# Redesigning a minibinder against a MarR family regulator

The target was a DNA-binding MarR family transcriptional regulator from *Nonomuraea*.

Target sequence: MSSDPPGFELPLRLFMGFRMIIDELHAELARQGHPDVRPMHGFVMQAVGPHGTTAVDLGRTLGVSKQAAGKTIDTLERLGYVERSTDPADSRRKIVKLTPHGIDALMKSAAIFDDLRRTWSHTLGEDRLRALEEDLRTMTPPDFFRLDIPGWFGGL

Starting binder sequence: MKKLTVKEIVEIVIKELKKRLLKKGKEKEYKLAKDNVYWLEDSFGDFQEFFEILLAGLVAIFEGVINN

In silico complex, binder last:
């Protein structure tokens, strides 16, 4: 073919696909008892993990400040997804752990992603879907949280 | 140092999108870009550095669309 799609088509389609999957996940989570979970909440709860973490370590894992991590922890605690307790190894520190409600949200999220994958498999075929997943893995670095702040507002 | 809030960043970006798209008759492109900017704010605004990275990517995508 003499007309390749323009270069922006690839990132546009990746962004649209990501958004479609995320919107479908949250619509279904709302139906299953989690109407207030936002996309970043899922990433934060995954980073909290099965044994809990501190706000400092959570910030390090997610590539954000302790203060930014703490703000999201405050929101998740208010919504009933995490709780804070005193670190038994250091009484000056708080450990953030998932509640049963938080664990339920993550388990339901995993199941919903599996259902969405099956939907895509029906449309694309399993072999094509697996090839797409492998190609994306090949093209993406493992370090998700390397940040360069863009200069769109430079000089301010 | 001057650090804008997420809300202030969104206001600036929406004003710029109006100037570059809506006022030049590209209403469909403006509506699409605006909807995605608000989606990013709603989805990731609590983590400002992450939001800014995604917003920069979204803006770059729409600059490509504007020029084609």
């Amino acid at each position: 073919m003499s007309s390749d799609p323009p270069g922006f088509e690839l990132p546009l389609r990746l962004f649209m696909g990501f958004r479609m999957i995320i919107d479908e996940l949250h619509a279904e989570l709302a139906r299953q008892g989690h109407p207030d979970v936002r996309p970043m909440h899922g990433f934060v709860m995954q980073a909290v993990g099965p044994h809990g973490t501190t706000a400092v370590d959570l910030g390090r894992t997610l590539g954000v400040s302790k203060q930014a991590a703490g703000k999201t922890i405050d929101t998740l605690e208010r919504l009933g997804y995490v709780e804070r307790s005193t670190d038994p190894a250091d009484s000056r520190r708080k450990i953030v752990k998932l509640t049963p409600h938080g664990i339920d949200a993550l388990m339901k999220s995993a199941a919903i992603f599996d259902d969405l994958r099956r939907t895509w498999s029906h449309t694309l075929g399993e072999d094509r879907l697996r090839a797409l997943e492998e190609d994306l893995r090949t093209m993406t670095p493992p370090d998700f949280f390397r940040l360069d702040i863009p200069g769109w507002f430079g000089g301010l | 140092m001057k650090k804008l809030t997420v809300k202030e960043i969104v206001e600036i970006v929406i004003k710029e999108l109006k100037k570059r798209l809506l006022k030049k008759g590209k209403e469909k492109e403006y509506k699409l870009a605006k909807d995605n900017v608000y989606w990013l704010e709603d989805s990731f605004g609590d983590f400002q550095e992450f939001f800014e990275i995604l917003l920069a990517g979204l803006v770059a995508i729409f600059e490509g669309v504007i020029n084609n």

All structures and binding effects described here were computed, and only experiments could confirm them.

## Trial 1: Position 43

The first replacement was S to I at position 43, in the binder's second helix. The serine lay against target P39 and shared a backbone hydrogen bond with target M40. In the prediction, the variant bound about as strongly as the starting design, which remained the running best. Isoleucine kept the P39 contact without the hydrogen bond, and binder F44 lost touch with P39, so the added bulk apparently bought nothing.

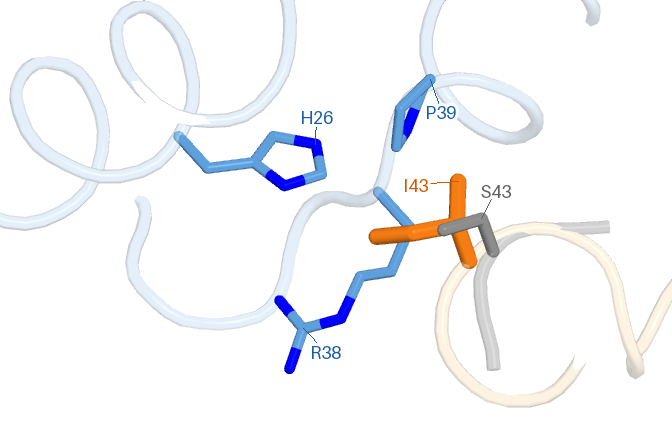
S to I at position 43, with the old side chain in gray, the new one in orange, and target H26, R38 and P39 in blue. Only one of the repeated predictions is pictured each time, with dashes for its possible hydrogen bonds; some don't hold up in repeat predictions, and the text doesn't count them.

## Trial 2: Position 53

Next came I to R at position 53, in the third helix, where isoleucine had no stable contact with the target. Predicted affinity moved sharply upward, and this variant became the running best. Arginine formed a hydrogen bond to the backbone of target G63, while binder L32 gained contact with target M16. A long, positively charged side chain probably suited the exposed carbonyls of this target loop.

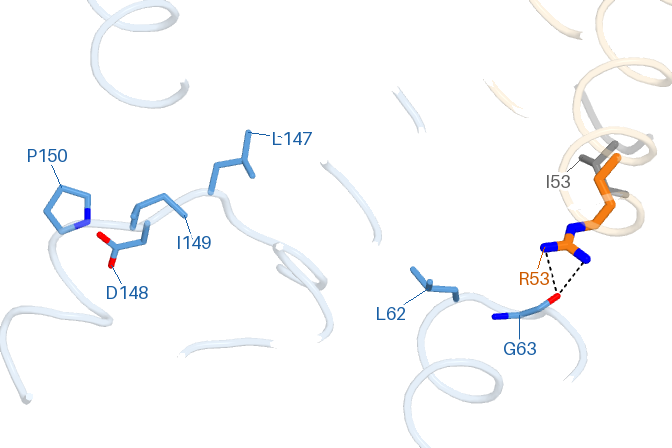
I to R at position 53, with target L62, G63 and L147 through P150.

## Trial 3: Positions 40 and 43

This trial combined L to W at position 40 with S to D at position 43, both in the second helix. The leucine rested on target F15 and the serine on target P39. Versus the running best, the variant was predicted to be much the weaker binder, and it was dropped. It could not be placed reliably on the target. Crowding by tryptophan or a charge beside nonpolar residues might have been responsible, but neither replacement was tried alone.

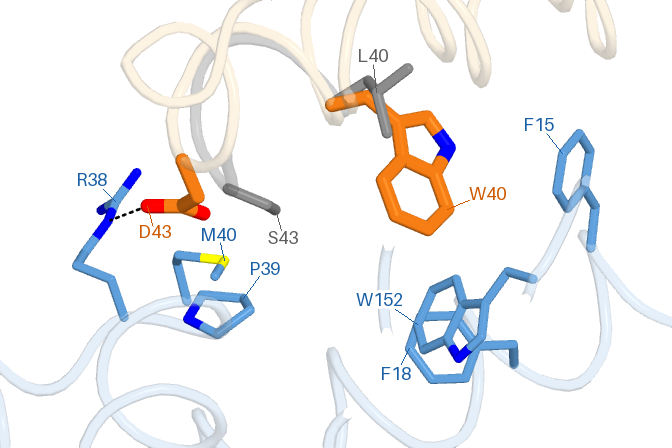
L to W at position 40 and S to D at position 43, with target residues including F15, F18, P39 and M40.

## Trial 4: Position 39

The replacement W to Y at position 39 altered a second-helix residue that touched target F15, F18, R19, I22 and D23 and donated a hydrogen bond to D23. It severely compromised predicted affinity and was not kept. Tyrosine retained only the R19 contact. Its smaller ring probably could not cover the hydrophobic patch and reach the aspartate as the indole had.

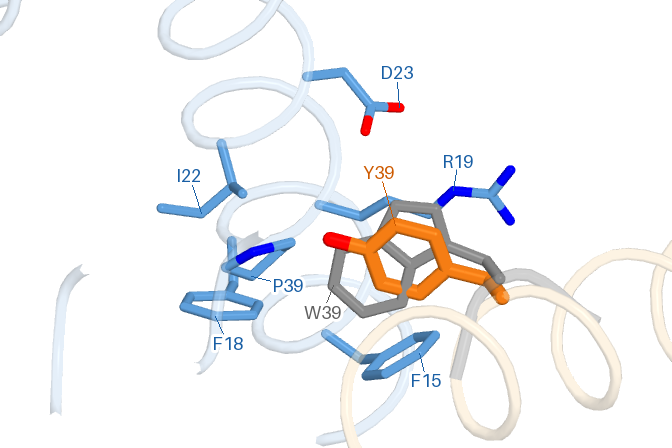
W to Y at position 39, with target F15, F18, R19, I22, D23 and P39.

## Trial 5: Positions 42 and 43

Here D to Q at position 42 accompanied S to T at position 43. The aspartate made a salt bridge and a backbone hydrogen bond with target R38, and the serine touched target P39. The pair made a far looser binder in the model and was discarded. Glutamine kept only the hydrogen bond, while threonine still touched P39; binder L32 and F44 lost target M16 and P39, respectively. The missing salt bridge was a plausible cause, although threonine could have contributed.

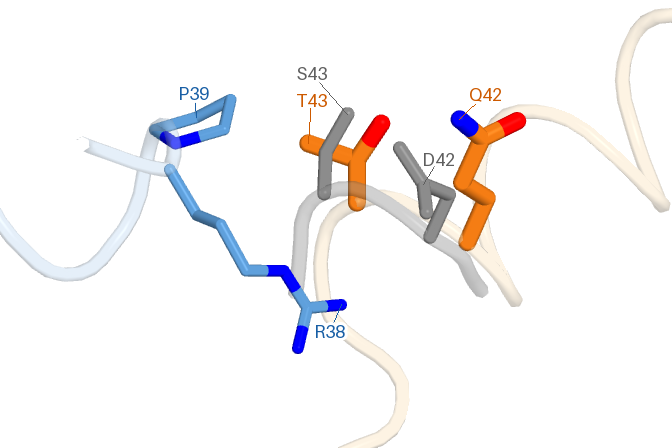
D to Q at position 42 and S to T at position 43, with target R38 and P39.

## Trial 6: Position 64

Late in the third helix, G to V at position 64 added a side chain where glycine had only grazed target F8. The variant was predicted to bind far less strongly than the running best, so glycine stayed. Valine did settle against F8, but binder L32 lost target M16. Extra bulk may have shifted how the binder sat, at a cost the new contact could not repay.

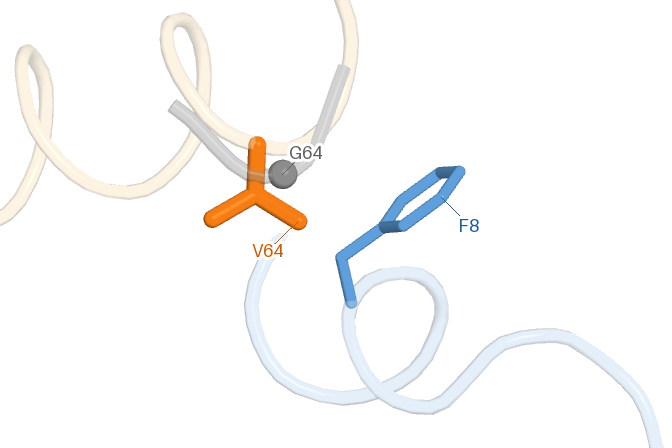
G to V at position 64, with target F8.

## Trial 7: Position 44

The next replacement was F to T at position 44, in the second helix, where the ring nestled among target F18, P39, M40 and F43. Computed affinity moved steeply downward, and phenylalanine was retained. Threonine reached only M40, and binder L40 lost target F15. A short, polar side chain probably left this hydrophobic pocket underfilled.

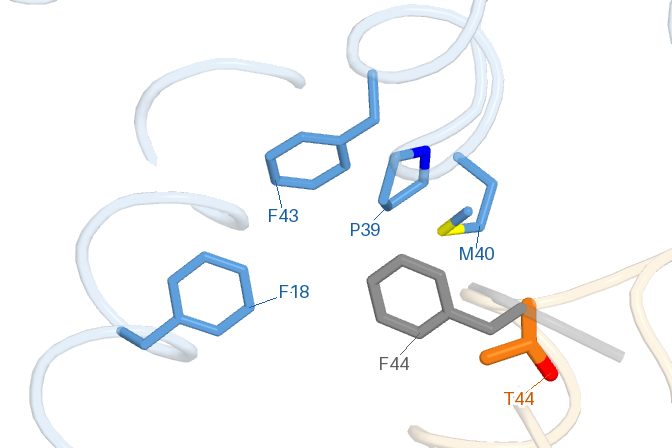
F to T at position 44, with target F18, P39, M40 and F43.

## Trial 8: Position 53

With R to M at position 53, the arginine bonded to the backbone of target G63 became a long, uncharged residue. Versus the running best, the modelled variant was by far the weaker binder and was set aside. Methionine found no lasting contact, and binder L32 lost target M16. Since isoleucine had also fared poorly, polarity or charge seemed to matter here more than length alone.

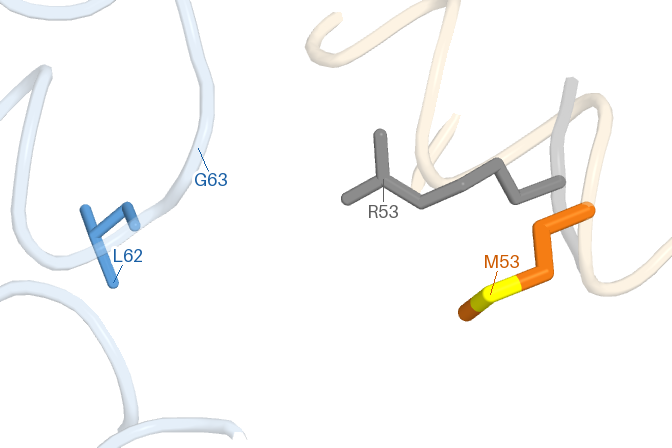
R to M at position 53, with target L62 and G63.

## Trial 9: Positions 35 and 62

This trial paired D to S at position 35, in the second helix, with F to Y at position 62, in the third. The aspartate formed a salt bridge with target R19, and the phenylalanine touched target L12. Together the replacements boosted predicted affinity, and both entered the running best. Serine made hydrogen bonds to R19, including one through the backbone, while tyrosine stayed on L12. A small neutral partner for R19 may have cost less to strip of water, but neither replacement could be credited separately.

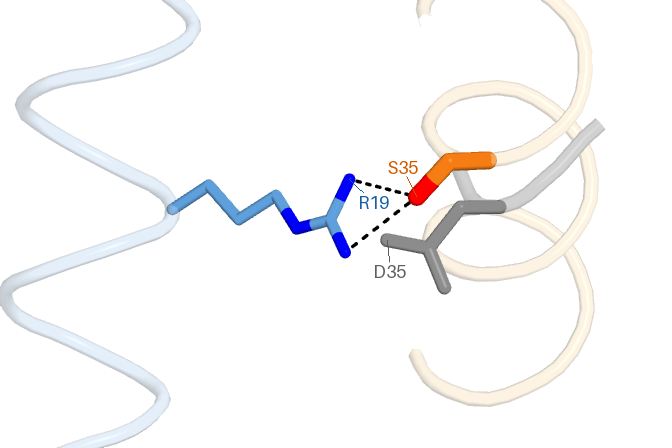
D to S at position 35, with target R19.

## Trial 10: Position 49

The replacement E to D at position 49 shortened a third-helix side chain that brushed target G63 and V64. It made the modelled binder neither tighter nor looser, and glutamate stayed. Aspartate had no persistent contact, suggesting that those light touches had contributed little.

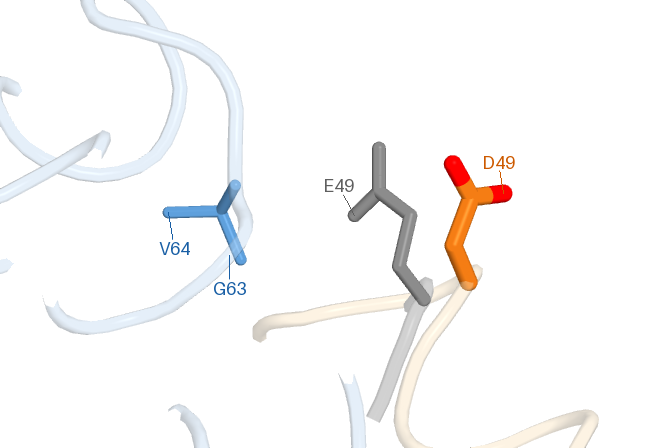
E to D at position 49, with target G63 and V64.

## Trial 11: Position 54

Also in the third helix, L to M at position 54 changed a residue lying against L156, the target's last residue. The variant was expected to bind about as strongly as the running best and was not adopted. Methionine held no stable contact, while binder F50 gained one with target W152. These changes may have been minor or may have cancelled.

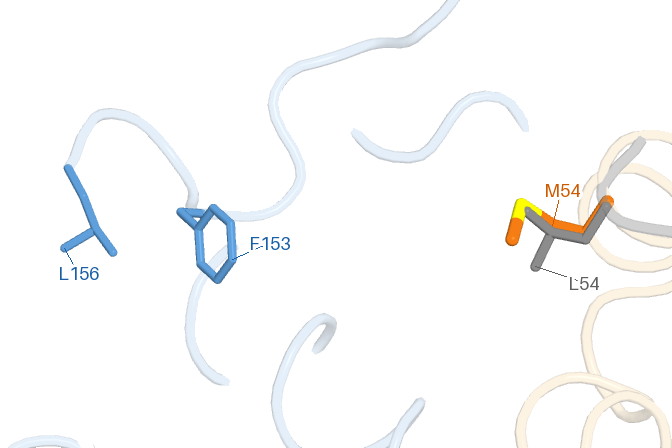
L to M at position 54, with target F153 and L156.

## Trial 12: Position 53

Next was R to K at position 53, where arginine now only skimmed target G63 and G154. Predicted affinity did not move appreciably, and arginine was kept. Lysine had no steady partner, yet it was tolerated where methionine had not been. This pointed to positive charge, more than one particular hydrogen bond, as the useful feature.

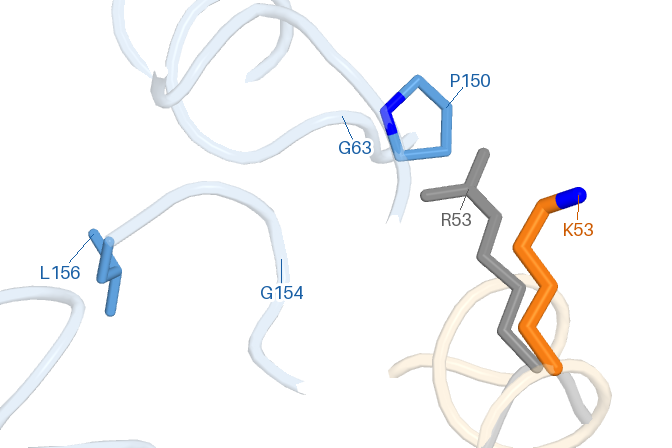
R to K at position 53, with target G63, P150, G154 and L156.

## Trial 13: Position 56

The replacement A to M at position 56 enlarged a third-helix residue with no regular target contact. Versus the running best, the variant was predicted to be an equally good binder, and alanine remained. Methionine did not engage the target either, so the position probably lay outside the working interface.

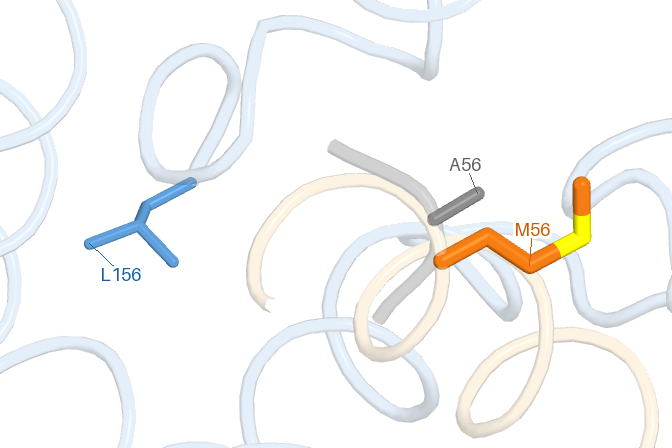
A to M at position 56, with target L156.

## Trial 14: Position 54

With L to E at position 54, a charge took the place of the leucine touching target L156. The replacement spared computed affinity but was not carried forward. Glutamate made no lasting contact, and binder F44 picked up target F18. Two different residues had now given up L156 without evident cost, suggesting that this contact was dispensable.

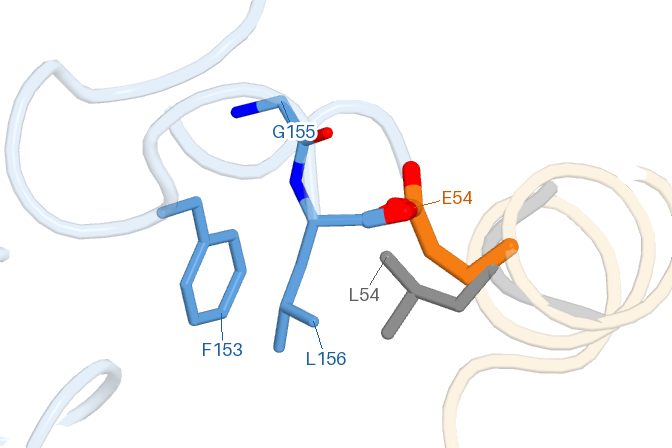
L to E at position 54, with target F153, G155 and L156.

## Trial 15: Position 65

Near the end of the third helix, V to P at position 65 changed a residue resting on target F8. It made a much looser binder in the prediction and was rejected. Proline had no stable contact, and binder N68 lost target P6 and F8, although binder F44 gained target F18 and binder D46 formed a salt bridge with target R38. Lacking a backbone amide hydrogen, proline probably distorted the helix end.

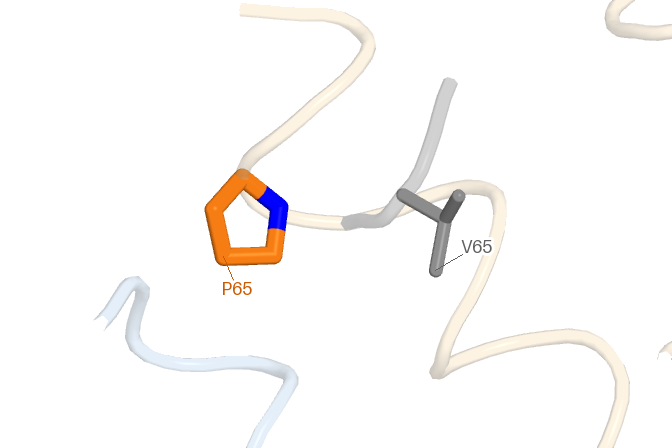
V to P at position 65, with the old binder laid onto the new pose and no target residue near enough to draw.

## Trial 16: Position 49

The replacement E to R at position 49 reversed the charge of the residue lightly touching target G63 and V64. In the model, the variant bound about as strongly as the running best, which stood unchanged. Arginine just reached G63, and binder F50 gained target W152. Charge at this position seemed to matter little in this design.

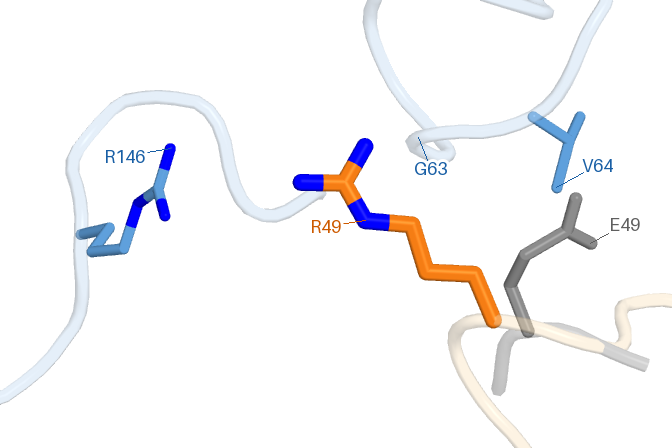
E to R at position 49, with target G63, V64 and R146.

## Trial 17: Positions 36 and 64

This trial joined N to D at position 36, in the second helix, with G to L at position 64. The asparagine touched target F15 and hydrogen-bonded to target R19, while the glycine grazed target F8. Predicted affinity moved far downward, and both replacements were dropped. Aspartate kept F15 and formed a salt bridge with R19, and leucine met F8, but binder L32 and N68 lost target M16 and P6, respectively. The earlier valine result made bulk at position 64 a suspect, without clearing the aspartate.

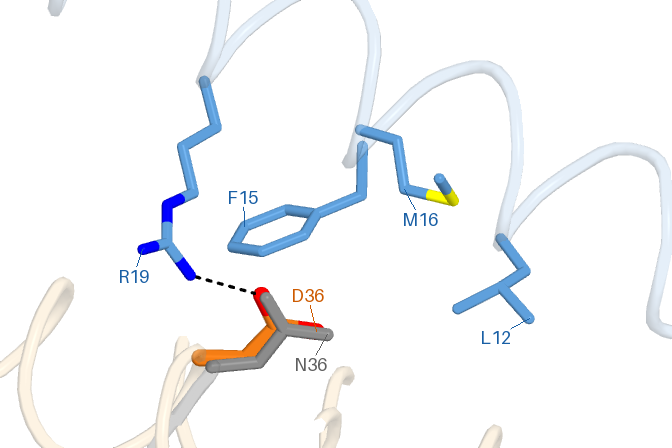
N to D at position 36, with target L12, F15, M16 and R19.

## Trial 18: Position 47

In the loop between the second and third helices, F to N at position 47 exchanged a ring that touched target M40, V44, L62, V64 and T72. Versus the running best, the variant was predicted to be the stronger binder, and it took over. Asparagine lay against target M40 and A68 and hydrogen-bonded to T72 and the A68 backbone. Binder D46 gained a hydrogen bond to target H41, and binder E49 one to the backbone of target S65. Binder F44 also gained target F18, while binder N68 lost target P6. The smaller polar residue probably let the loop settle where its neighbors could bond too.

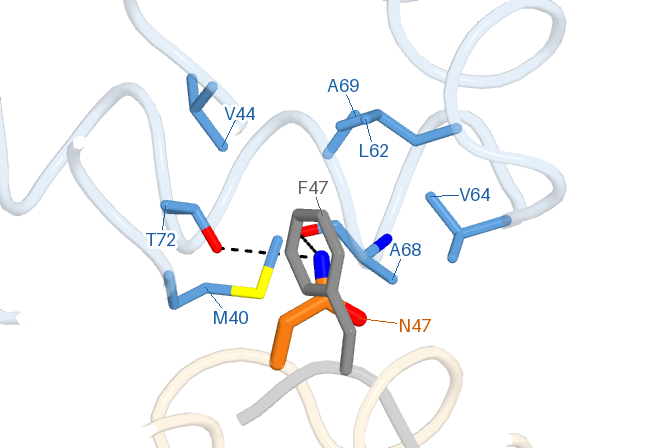
F to N at position 47, with target M40, V44, L62, V64, A68, A69 and T72.

## Trial 19: Position 29

The replacement E to Y at position 29 put a ring on the second helix where glutamate had no consistent target contact. It spared predicted affinity without improving it and was not adopted. Tyrosine reached target F8 and L12, and binder L32 also met L12. The contacts did not explain why this extra packing brought no benefit.

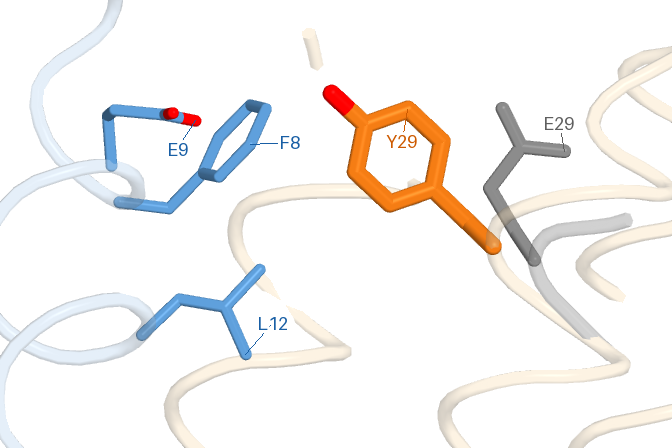
E to Y at position 29, with target F8, E9 and L12.

## The overall best design

The best design came from trial 18 and was predicted to bind far more strongly than the start. It carried D to S at position 35, F to N at position 47, I to R at position 53 and F to Y at position 62.

Final binder sequence: MKKLTVKEIVEIVIKELKKRLLKKGKEKEYKLAKSNVYWLEDSFGDNQEFFERLLAGLVAIYEGVINN

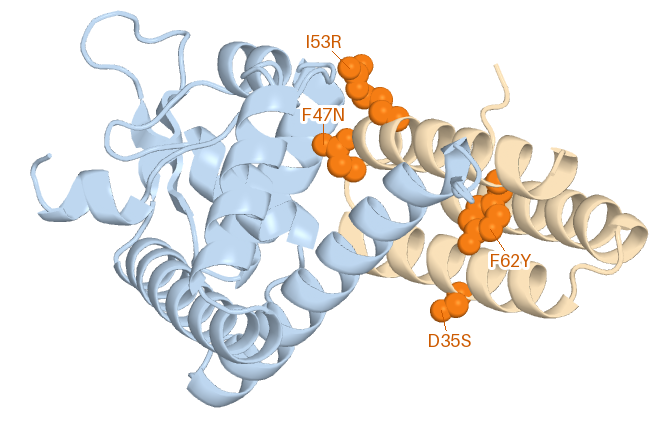
The final complex, with the target in pale blue, the binder in pale orange and the side chains that differ from the start as orange spheres.

## What this target wanted from a binder

The predictions favored large aromatic anchors on the second helix: binder W39 across target F15, F18, R19, I22 and D23, and binder F44 among target F18, P39, M40 and F43. Binder L40, L58, I61, Y62 and V65 extended the nonpolar cover over target F8, P11, L12 and F15.

Around that core, they favored polar residues: asparagine at position 47 facing target A68 and T72, and a positive charge at position 53 near target G63. The best design also offered S35 and N36 to target R19 and D42 to target R38, although those binder positions were changed only in paired replacements.

Positions 29, 49, 54 and 56 tolerated the replacements tried, without gain. The predictions argued against shrinking either anchor, placing a nonpolar residue at position 53, adding bulk at position 64 or putting proline at position 65.